The target is a dinitrogenase iron-molybdenum cofactor biosynthesis domain-containing protein from Bradyrhizobium.

Target sequence: MKIDSTTFGAITIDGTTYQHDVVVRLSGEVVKRKKKLSKKLYGTSHVLSKDEAKFLFEKGCDQVVIGSGQVGNVHLSPEAEAYFERKGCEVLLRPTPEAIRMFNRSHARRIGLFHVTC

Starting minibinder sequence: SFDEYMIDEVIKEMRAEGFRSPKLHRKFRRTVYKMSPKTRQEDLRYMDKLMKNDPREFREVVRKAAEIVEAEQ

Predicted complex (target, then binder):
Amino acid sequence: MKIDSTTFGAITIDGTTYQHDVVVRLSGEVVKRKKKLSKKLYGTSHVLSKDEAKFLFEKGCDQVVIGSGQVGNVHLSPEAEAYFERKGCEVLLRPTPEAIRMFNRSHARRIGLFHVTC
Amino acid sequence: SFDEYMIDEVIKEMRAEGFRSPKLHRKFRRTVYKMSPKTRQEDLRYMDKLMKNDPREFREVVRKAAEIVEAEQ
């Protein structure tokens, strides 16, 4: 599977364009990001909560590739960072245009979270 | 409307940052309206919060957004 491109408000994966934030599972399944899990605690989807990290994580994951938005404003809470560290899952965080290239080049068992706006 | 107000404020800041091409401004407006209504509203509300609470960061985000839109085909 391949992440084809991203523009403001959109990401195209295997020829399908999504107009919202997405999660790419280990299987390659694309699902909608659960922004509420971070918004409930921080009032914004720009700080990733531990609860959202738990939603993202799948057993056997070596890497989580996070597209932090077109301008790179998303970051992890300390609790989310600690969660992935405990799971032995490497966090790769970059602006979304860079993150999709990292995701495509990776040979690891990885999941993806892609924020598609600012 | 709120959407039009925020789009106009972003374009005003684009001009202040040196991005004064009407073609770019029209392209930015089209880009914003291509988003789903929910995604657009969330993004514009985030921009409104930046503009009010962190003007320096607002300028930087607008500059980066202008560069991205300008580079799109």
């Amino acid at each position: 599977m391949k992440i084809d491109s991203t523009t403001f408000g959109a990401i195209t994966i295997d020829g399908t364009t999504y107009q919202h934030d997405v999660v790419v599972r280990l299987s390659g399944e694309v699902v909608k990001r659960k922004k509420k899990l971070s918004k409930k605690l921080y009032g914004t989807s720009h700080v990733l909560s531990k609860d959202e990290a738990k939603f993202l994580f799948e057993k056997g994951c070596d890497q989580v590739v996070i597209g932090s938005g077109q301008v790179g404003n998303v970051h992890l809470s300390p609790e989310a960072e600690a969660y992935f560290e405990r799971k032995g899952c490497e966090v790769l965080l970059r602006p979304t245009p860079e993150a999709i290239r990292m995701f495509n080049r990776s040979h690891a068992r990885r999941i993806g979270l892609f924020h598609v706006t600012c | 409307s709120f959407d039009e107000y925020m789009i106009d404020e972003v374009i005003k800041e684009m001009r202040a940052e040196g991005f004064r091409s009407p073609k770019l401004h029209r392209k930015f407006r089209r880009t914003v309206y291509k988003m789903s209504p929910k995604t657009r509203q969330e993004d514009l509300r985030y921009m409104d919060k930046l503009m009010k609470n962190d003007p320096r960061e607002f300028r930087e985000v607008v500059r980066k957004a202008a560069e991205i839109v300008e580079a799109e085909q």

All structures and binding effects here are computed predictions, not experimental measurements.

Would a design with E57R and E72I be preferred over the starting binder? The binder's Glu57 hydrogen-bonds from helix 4 to target Asn73, while its loop residue Glu72 only grazes target Thr7 and Phe8.

Result: No, the starting design is predicted to bind better and stays. The variant cannot be placed reliably on the target. Reversing the charge at 57 may cost the hydrogen bond, but either mutation could be responsible.

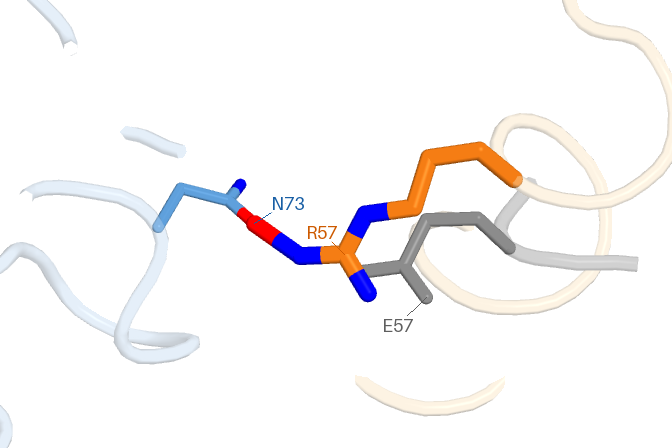
E57R beside target Asn73, with the old side chain in gray, the new one in orange and target residues in blue. These views use one predicted model apiece and draw its polar contacts as dashes; only those that persist from model to model count as bonds in the text.

Should we expect E42D and Y46H, both in helix 3, to leave binding intact? Binder Glu42 forms a salt bridge with target Lys35, and binder Tyr46 rests against the target's His46 and Cys118 while hydrogen-bonding to its Asn73.

Result: No, predicted binding becomes far worse, and the pair is dropped. No dependable complex emerges. Both side chains get shorter, so one or both may fall short of their partners.

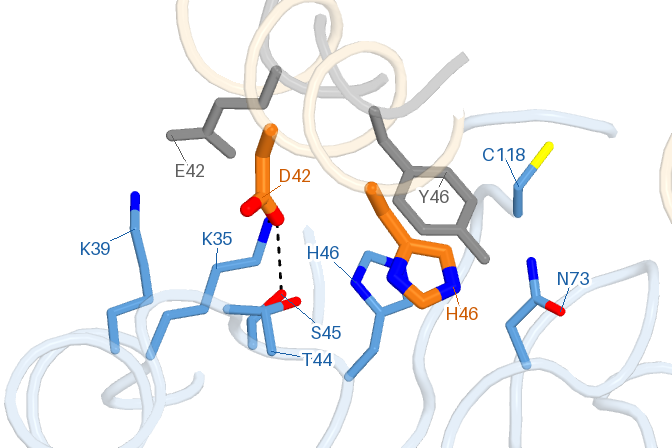
Y46H and E42D with target Lys35, Lys39, His46, Asn73 and Cys118.

Does the binder gain or lose affinity with K34Q and K64V? Its Lys34, in helix 2, makes a backbone hydrogen bond to target Gln19, and its Lys64, in helix 4, lies against target Val71.

Result: It loses a great deal of predicted affinity, so the start stays. The new geometry is uncertain. Valine lacks lysine's reach and is less comfortable in a helix, which may contribute.

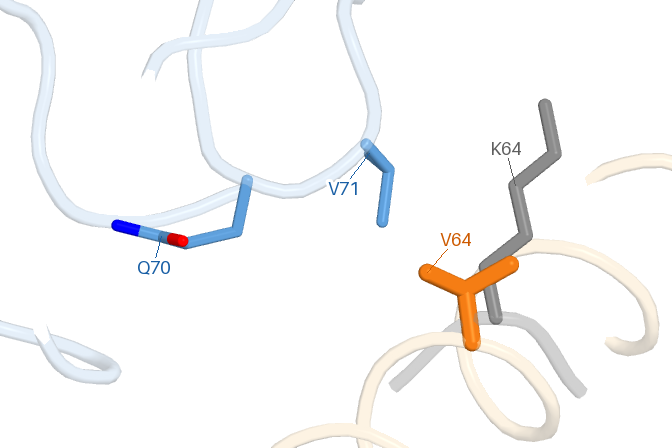
K64V beside target Gln70 and Val71.

Can T31A and E42Q be regarded as beneficial? Binder Thr31, in helix 2, touches target Phe8, and binder Glu42 pairs with target Lys35.

Result: No, they are predicted to be highly detrimental, and neither is kept. There is no trustworthy structure to inspect, but alanine offers Phe8 less surface, and neutral glutamine cannot form a salt bridge.

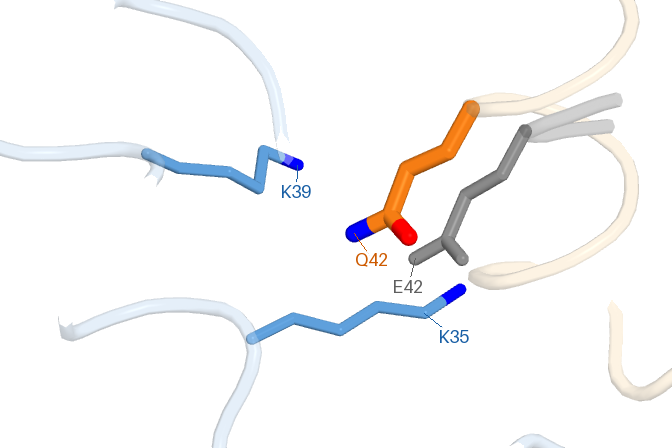
E42Q near target Lys35 and Lys39.

Are D43V, Y46Q and K64Q bad news for binding? In helix 3, binder Asp43 touches target Thr117 and Cys118 and hydrogen-bonds to the latter's backbone. Binder Tyr46 meets target His46, Asn73 and Cys118, and binder Lys64 meets target Val71.

Result: Yes, the prediction is very bad news, and the start stays. Where this variant would sit is unclear. Giving up an aromatic ring and a hydrogen-bonding carboxylate together could loosen the patch around target Cys118.

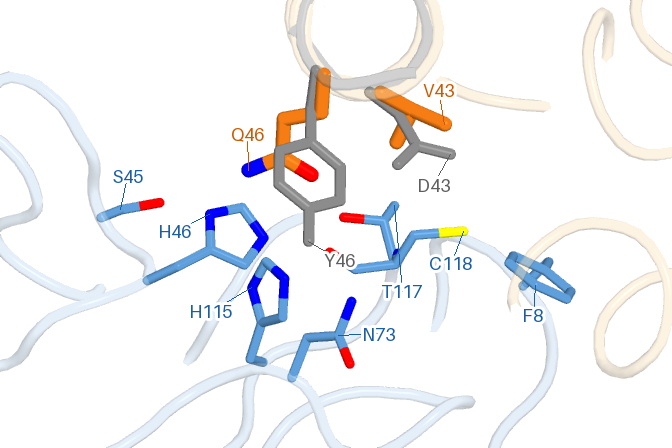
Y46Q and D43V laid onto the earlier design's pose, with target His46, Asn73, Thr117 and Cys118.

Would D43Y with I68F be preferred over the best design so far? Binder Asp43 sits against target Thr117 and Cys118, while binder Ile68, in helix 4, contacts target Phe8 and Gln70.

Result: No, the starting design is predicted to bind far better and is retained. Without a reliable placement, contacts cannot explain the loss. One of the new rings may fit its surroundings poorly, though that would not rule out every large side chain.

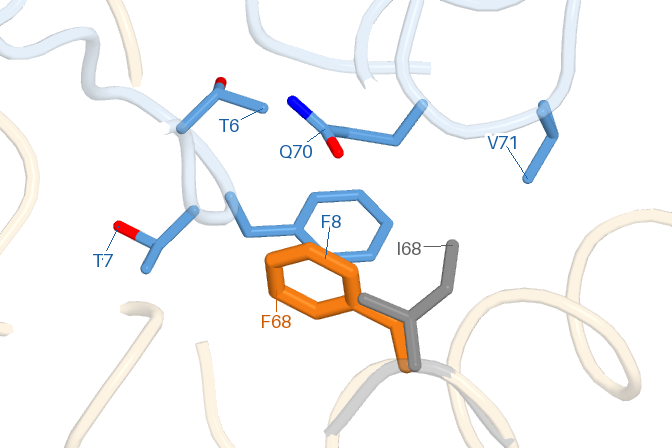
I68F laid onto the earlier design's pose, with target Thr7, Phe8, Gln70 and Val71.

Will K34L and K38L leave binding intact, or change it? Binder Lys34 bonds through its backbone to target Gln19, and binder Lys38, in helix 3, sits near the like charge of target Lys32.

Result: They change predicted binding much for the worse and are discarded. The model settles on no convincing arrangement. Any relief from charge repulsion seems to be outweighed, perhaps by the cost of putting greasy side chains beside polar target residues.

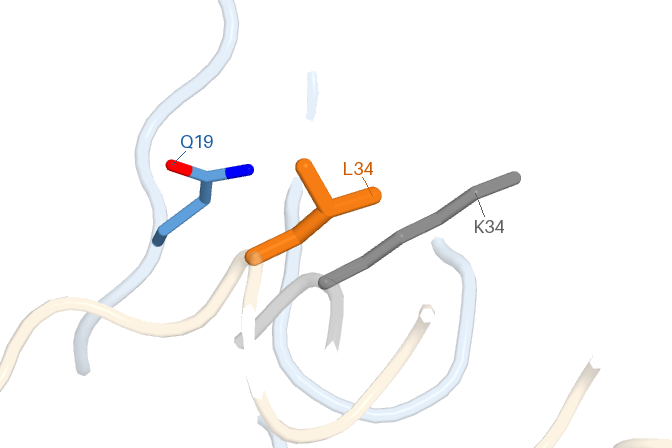
K34L beside target Gln19.

Does a design with E42D and A65I gain or lose affinity? Binder Glu42 bridges to target Lys35, while the small binder Ala65, in helix 4, hardly reaches target Phe8 and Val71.

Result: It gains predicted affinity and becomes the best design so far. Binder Asp42 pairs with both target Lys35 and Lys39, and binder Ile65 nestles against target Phe8 and Cys118, plausibly filling a hydrophobic gap. The binder's Ser36 and Glu72 gain hydrogen bonds to the target backbone, its Thr39 loses one, and its Lys38 no longer sits close to target Lys32. E42D fared badly alongside Y46H, so the accompanying mutation matters.

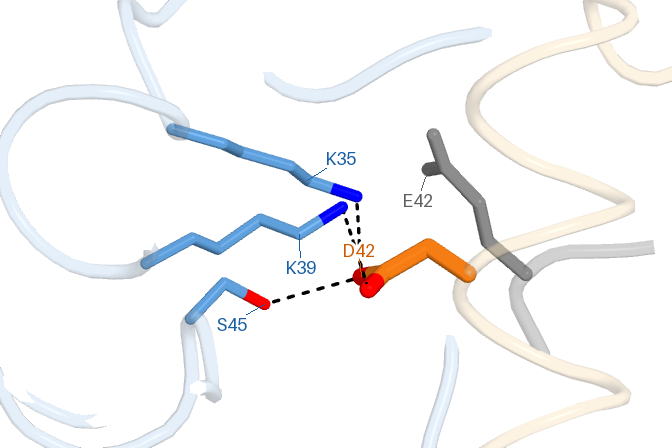
E42D with target Lys35, Lys39 and Ser45.

Is it beneficial to add K38D and V61T? Binder Lys38 now has no consistent partner, and binder Val61, in helix 4, touches target Val71 and Cys118.

Result: Yes, the predicted benefit is large, and both carry forward. Binder Asp38 forms a salt bridge with target Lys32, while binder Thr61 keeps the Cys118 contact. The binder's Ser36 gains a bond to the target backbone and its Asp43 loses one. Matching the lysine with an acid is an appealing explanation, although neither mutation is tested alone.

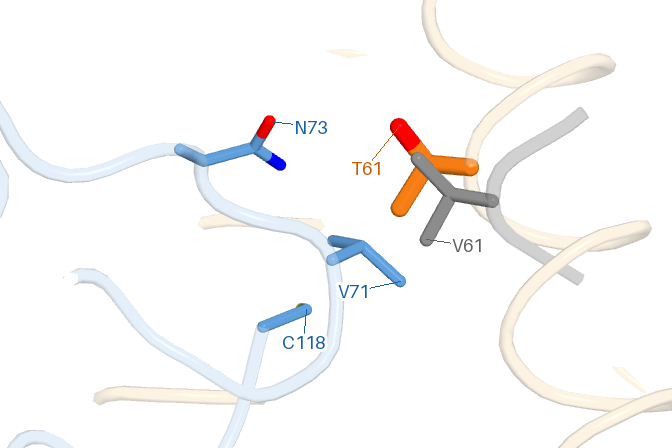
V61T with target Val71, Asn73 and Cys118.

Would M35L, Y46L and K49R be bad news? The binder's loop residue Met35 lies across target Phe8, Gly9 and Thr117. In helix 3, its Tyr46 touches target His46 and Cys118 and bonds to Asn73, and its Lys49 bonds to the backbone of target Gly43.

Result: Yes, predicted binding is worse, and none is kept. Binder Leu35 retains only Thr117, Leu46 keeps the packing without the hydrogen bond, and Arg49 bonds to target Thr44 instead. Binder Ser36 also lets go of target Gln19. New polar contacts along helix 3 apparently fail to make up for these losses.

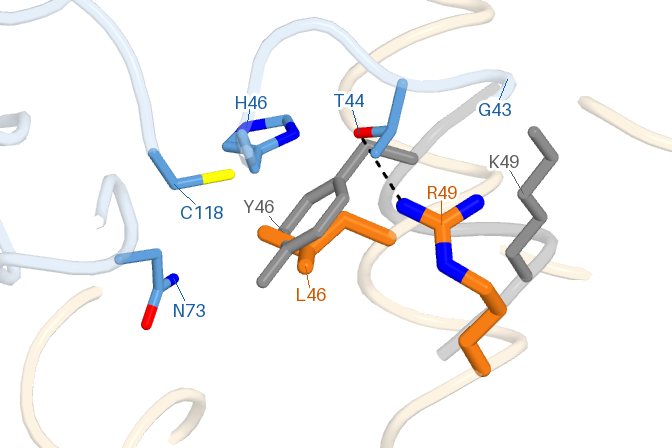
Y46L and K49R with target Gly43, Thr44, His46, Asn73 and Cys118.

Would a design with D38P and K49Y be preferred? Binder Asp38 pairs with target Lys32, and binder Lys49 reaches the backbone of target Gly43.

Result: No, the best design so far is expected to bind better and stays. Neither replacement holds a lasting contact with the target. Losing those polar links probably hurts, and proline may also disturb helix 3.

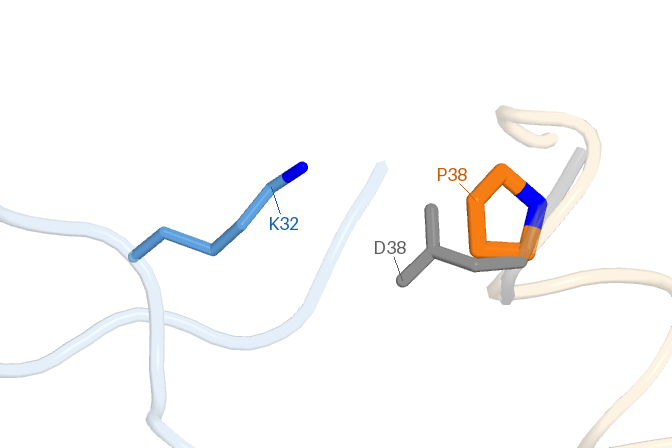
D38P near target Lys32.

Should we expect D38Y and D43S to change binding? Binder Asp38 supplies the salt bridge to target Lys32, and binder Asp43 rests on target Thr117.

Result: Yes, modelled binding changes for the worse, so both are dropped. Binder Tyr38 leans on target Lys35 and hydrogen-bonds to target Lys39, while binder Ser43 still touches Thr117. The tyrosine's contacts may be a poor trade for the charge pair.

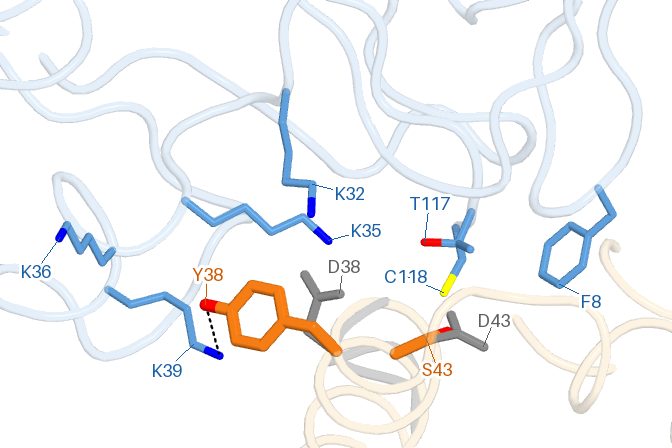
D43S and D38Y with target Lys32, Lys35, Lys39 and Thr117.

Is affinity gained or lost with F28Y and R45E? Binder Phe28, in helix 2, only brushes target Phe8, and binder Arg45, in helix 3, has no regular partner on the target.

Result: Predicted affinity is gained, making this the best design so far. The contacts say little about why: binder Tyr28 still only brushes Phe8, binder Glu45 just reaches target Lys39, and binder Met47 leaves target Cys118. Swapping a positive charge for a negative one near the target's lysines may help at a distance.

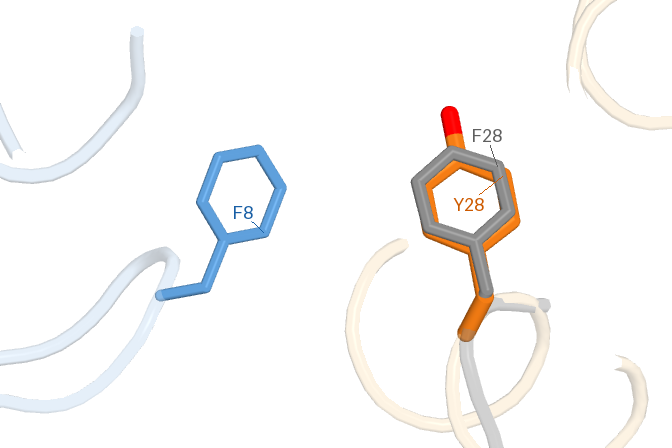
F28Y beside target Phe8.

Can K34T and E72Q be counted as beneficial? Binder Lys34 now skims target Gln19, while binder Glu72 touches target Thr7 and hydrogen-bonds to the backbone of target Phe8.

Result: No, predicted binding is about the same, and they are not adopted. Binder Thr34 settles against Gln19, and binder Gln72 reproduces the glutamate's contacts, suggesting that these do not require a charge.

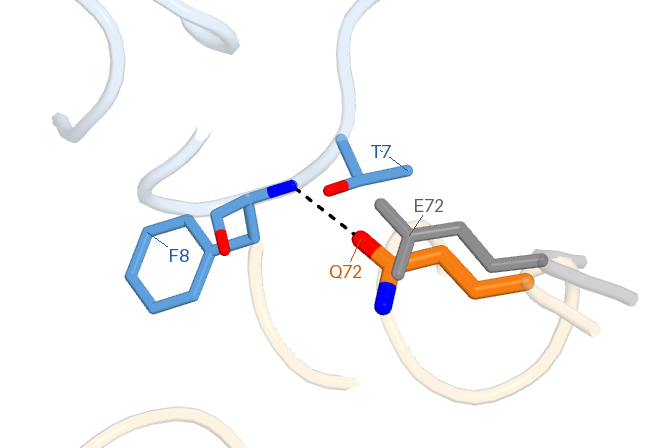
E72Q with target Thr7 and Phe8.

Do M35D and D43N spell bad news? Binder Met35 covers target Phe8, Gly9 and Thr117, and binder Asp43 also touches Thr117.

Result: Yes, computed binding is weaker, and the pair is set aside. Binder Asn43 keeps its contact, but binder Asp35 loses Phe8 and only grazes target Gly9, Gln19 and Thr117. The bridge from binder Asp38 to target Lys32 disappears too. A short, charged side chain probably cannot replace methionine against an aromatic ring.

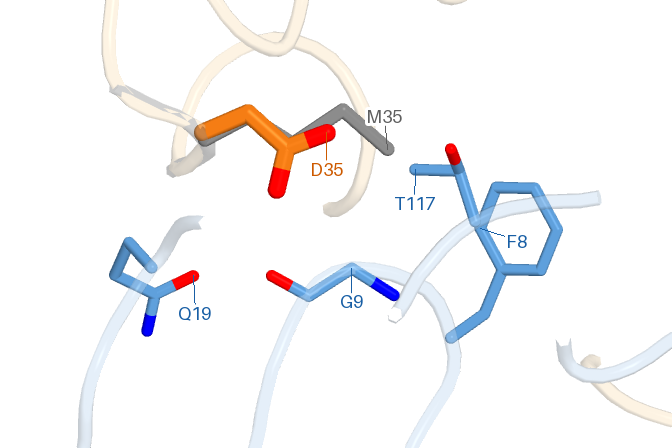
M35D with target Phe8, Gly9, Gln19 and Thr117.

Would T31L, D43W and I65L together be preferred over the best design so far? Binder Thr31 touches target Phe8, binder Asp43 touches target Thr117, and binder Ile65 meets target Phe8 and Cys118.

Result: Yes, this design is predicted to bind better, and all three carry forward. Binder Trp43 spans target Phe8, Thr117 and Cys118, while both leucines keep their predecessors' partners. Binder Tyr28 closes onto Phe8 and binder Thr61 bonds to target Asn73, though binder Tyr46 leaves Cys118. Fuller burial of Phe8 is a likely reason, but no single mutation can take the credit.

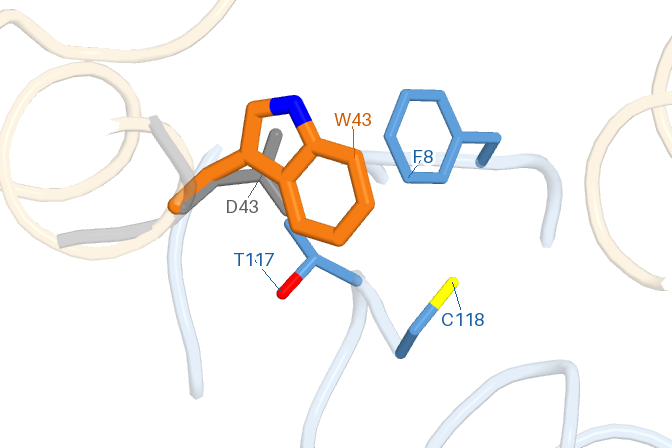
D43W with target Phe8, Thr117 and Cys118.

Do M35F and T39V leave binding intact? Binder Met35 lies over target Phe8, Gly9 and Thr117. In helix 3, binder Thr39 touches target His20 and again hydrogen-bonds to the backbone of target Gln19.

Result: No, predicted binding worsens, and neither is kept. Binder Phe35 keeps methionine's partners, and binder Val39 still touches His20 but has no hydroxyl for the hydrogen bond. Binder Ser36 loses its bonds to Gln19, and binder Leu31 loses Phe8. The bulkier ring, the missing hydroxyl or both may shift the binder's loop.

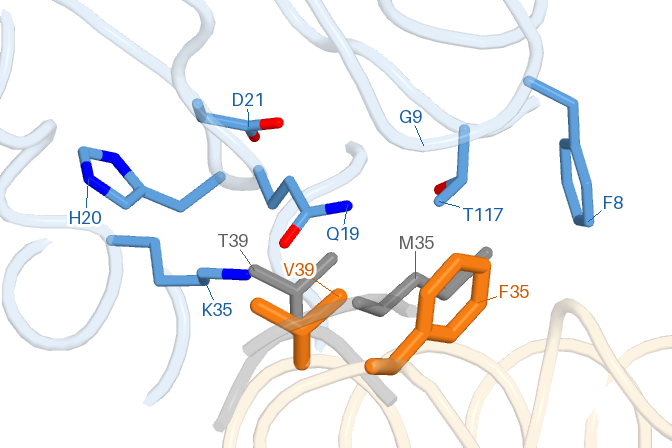
M35F and T39V with target Phe8, Gly9, Gln19, His20 and Thr117.

The best design overall carries F28Y, T31L, K38D, E42D, D43W, R45E, V61T and A65L, and is predicted to bind far better than the start, with a confidently modelled interface.

Final sequence: SFDEYMIDEVIKEMRAEGFRSPKLHRKYRRLVYKMSPDTRQDWLEYMDKLMKNDPREFRETVRKLAEIVEAEQ

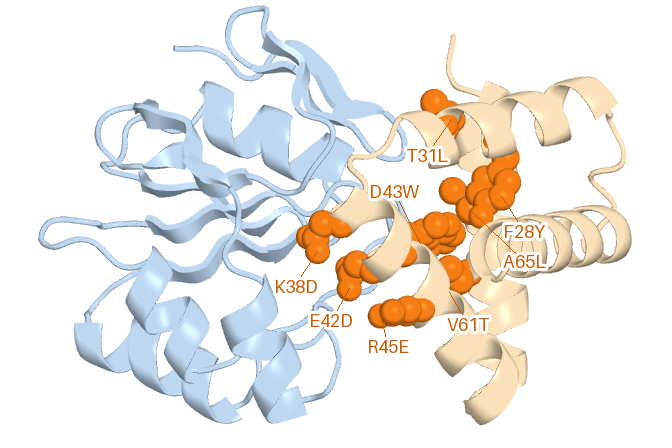
The final complex, with the target in pale blue, the binder in pale orange and side chains that differ from the start as orange spheres.

The predictions favor a binder that surrounds target Phe8 and neighboring Thr117 and Cys118 with hydrophobic and aromatic side chains. Here those are the binder's Tyr28, Leu31, Met35, Trp43, Leu65 and Val69, with its Lys64 and Ile68 resting on target Val71 and Gln70. They also favor acids at binder positions 38, 42 and 45, facing target Lys32, Lys35 and Lys39. Hydrogen bonds complete the interface: binder Tyr46 and Thr61 reach target Asn73, the binder's small Ser36 and Thr39 hold the backbone of target Gln19, and its Lys49 and Glu72 hold the backbone of target Gly43 and Phe8. Glutamine appears to serve at 72 as well.

The predictions argue against replacing the binder's flexible Met35 or aromatic Tyr46, removing the acid at 38 or 42, and giving up the bonds to target Gln19. Bulk alone is no recipe either, since the design with tryptophan at 43 improves while the one with tyrosine there and phenylalanine at 68 falls far behind. Because every design changes several residues at once, these preferences are best supported as combinations.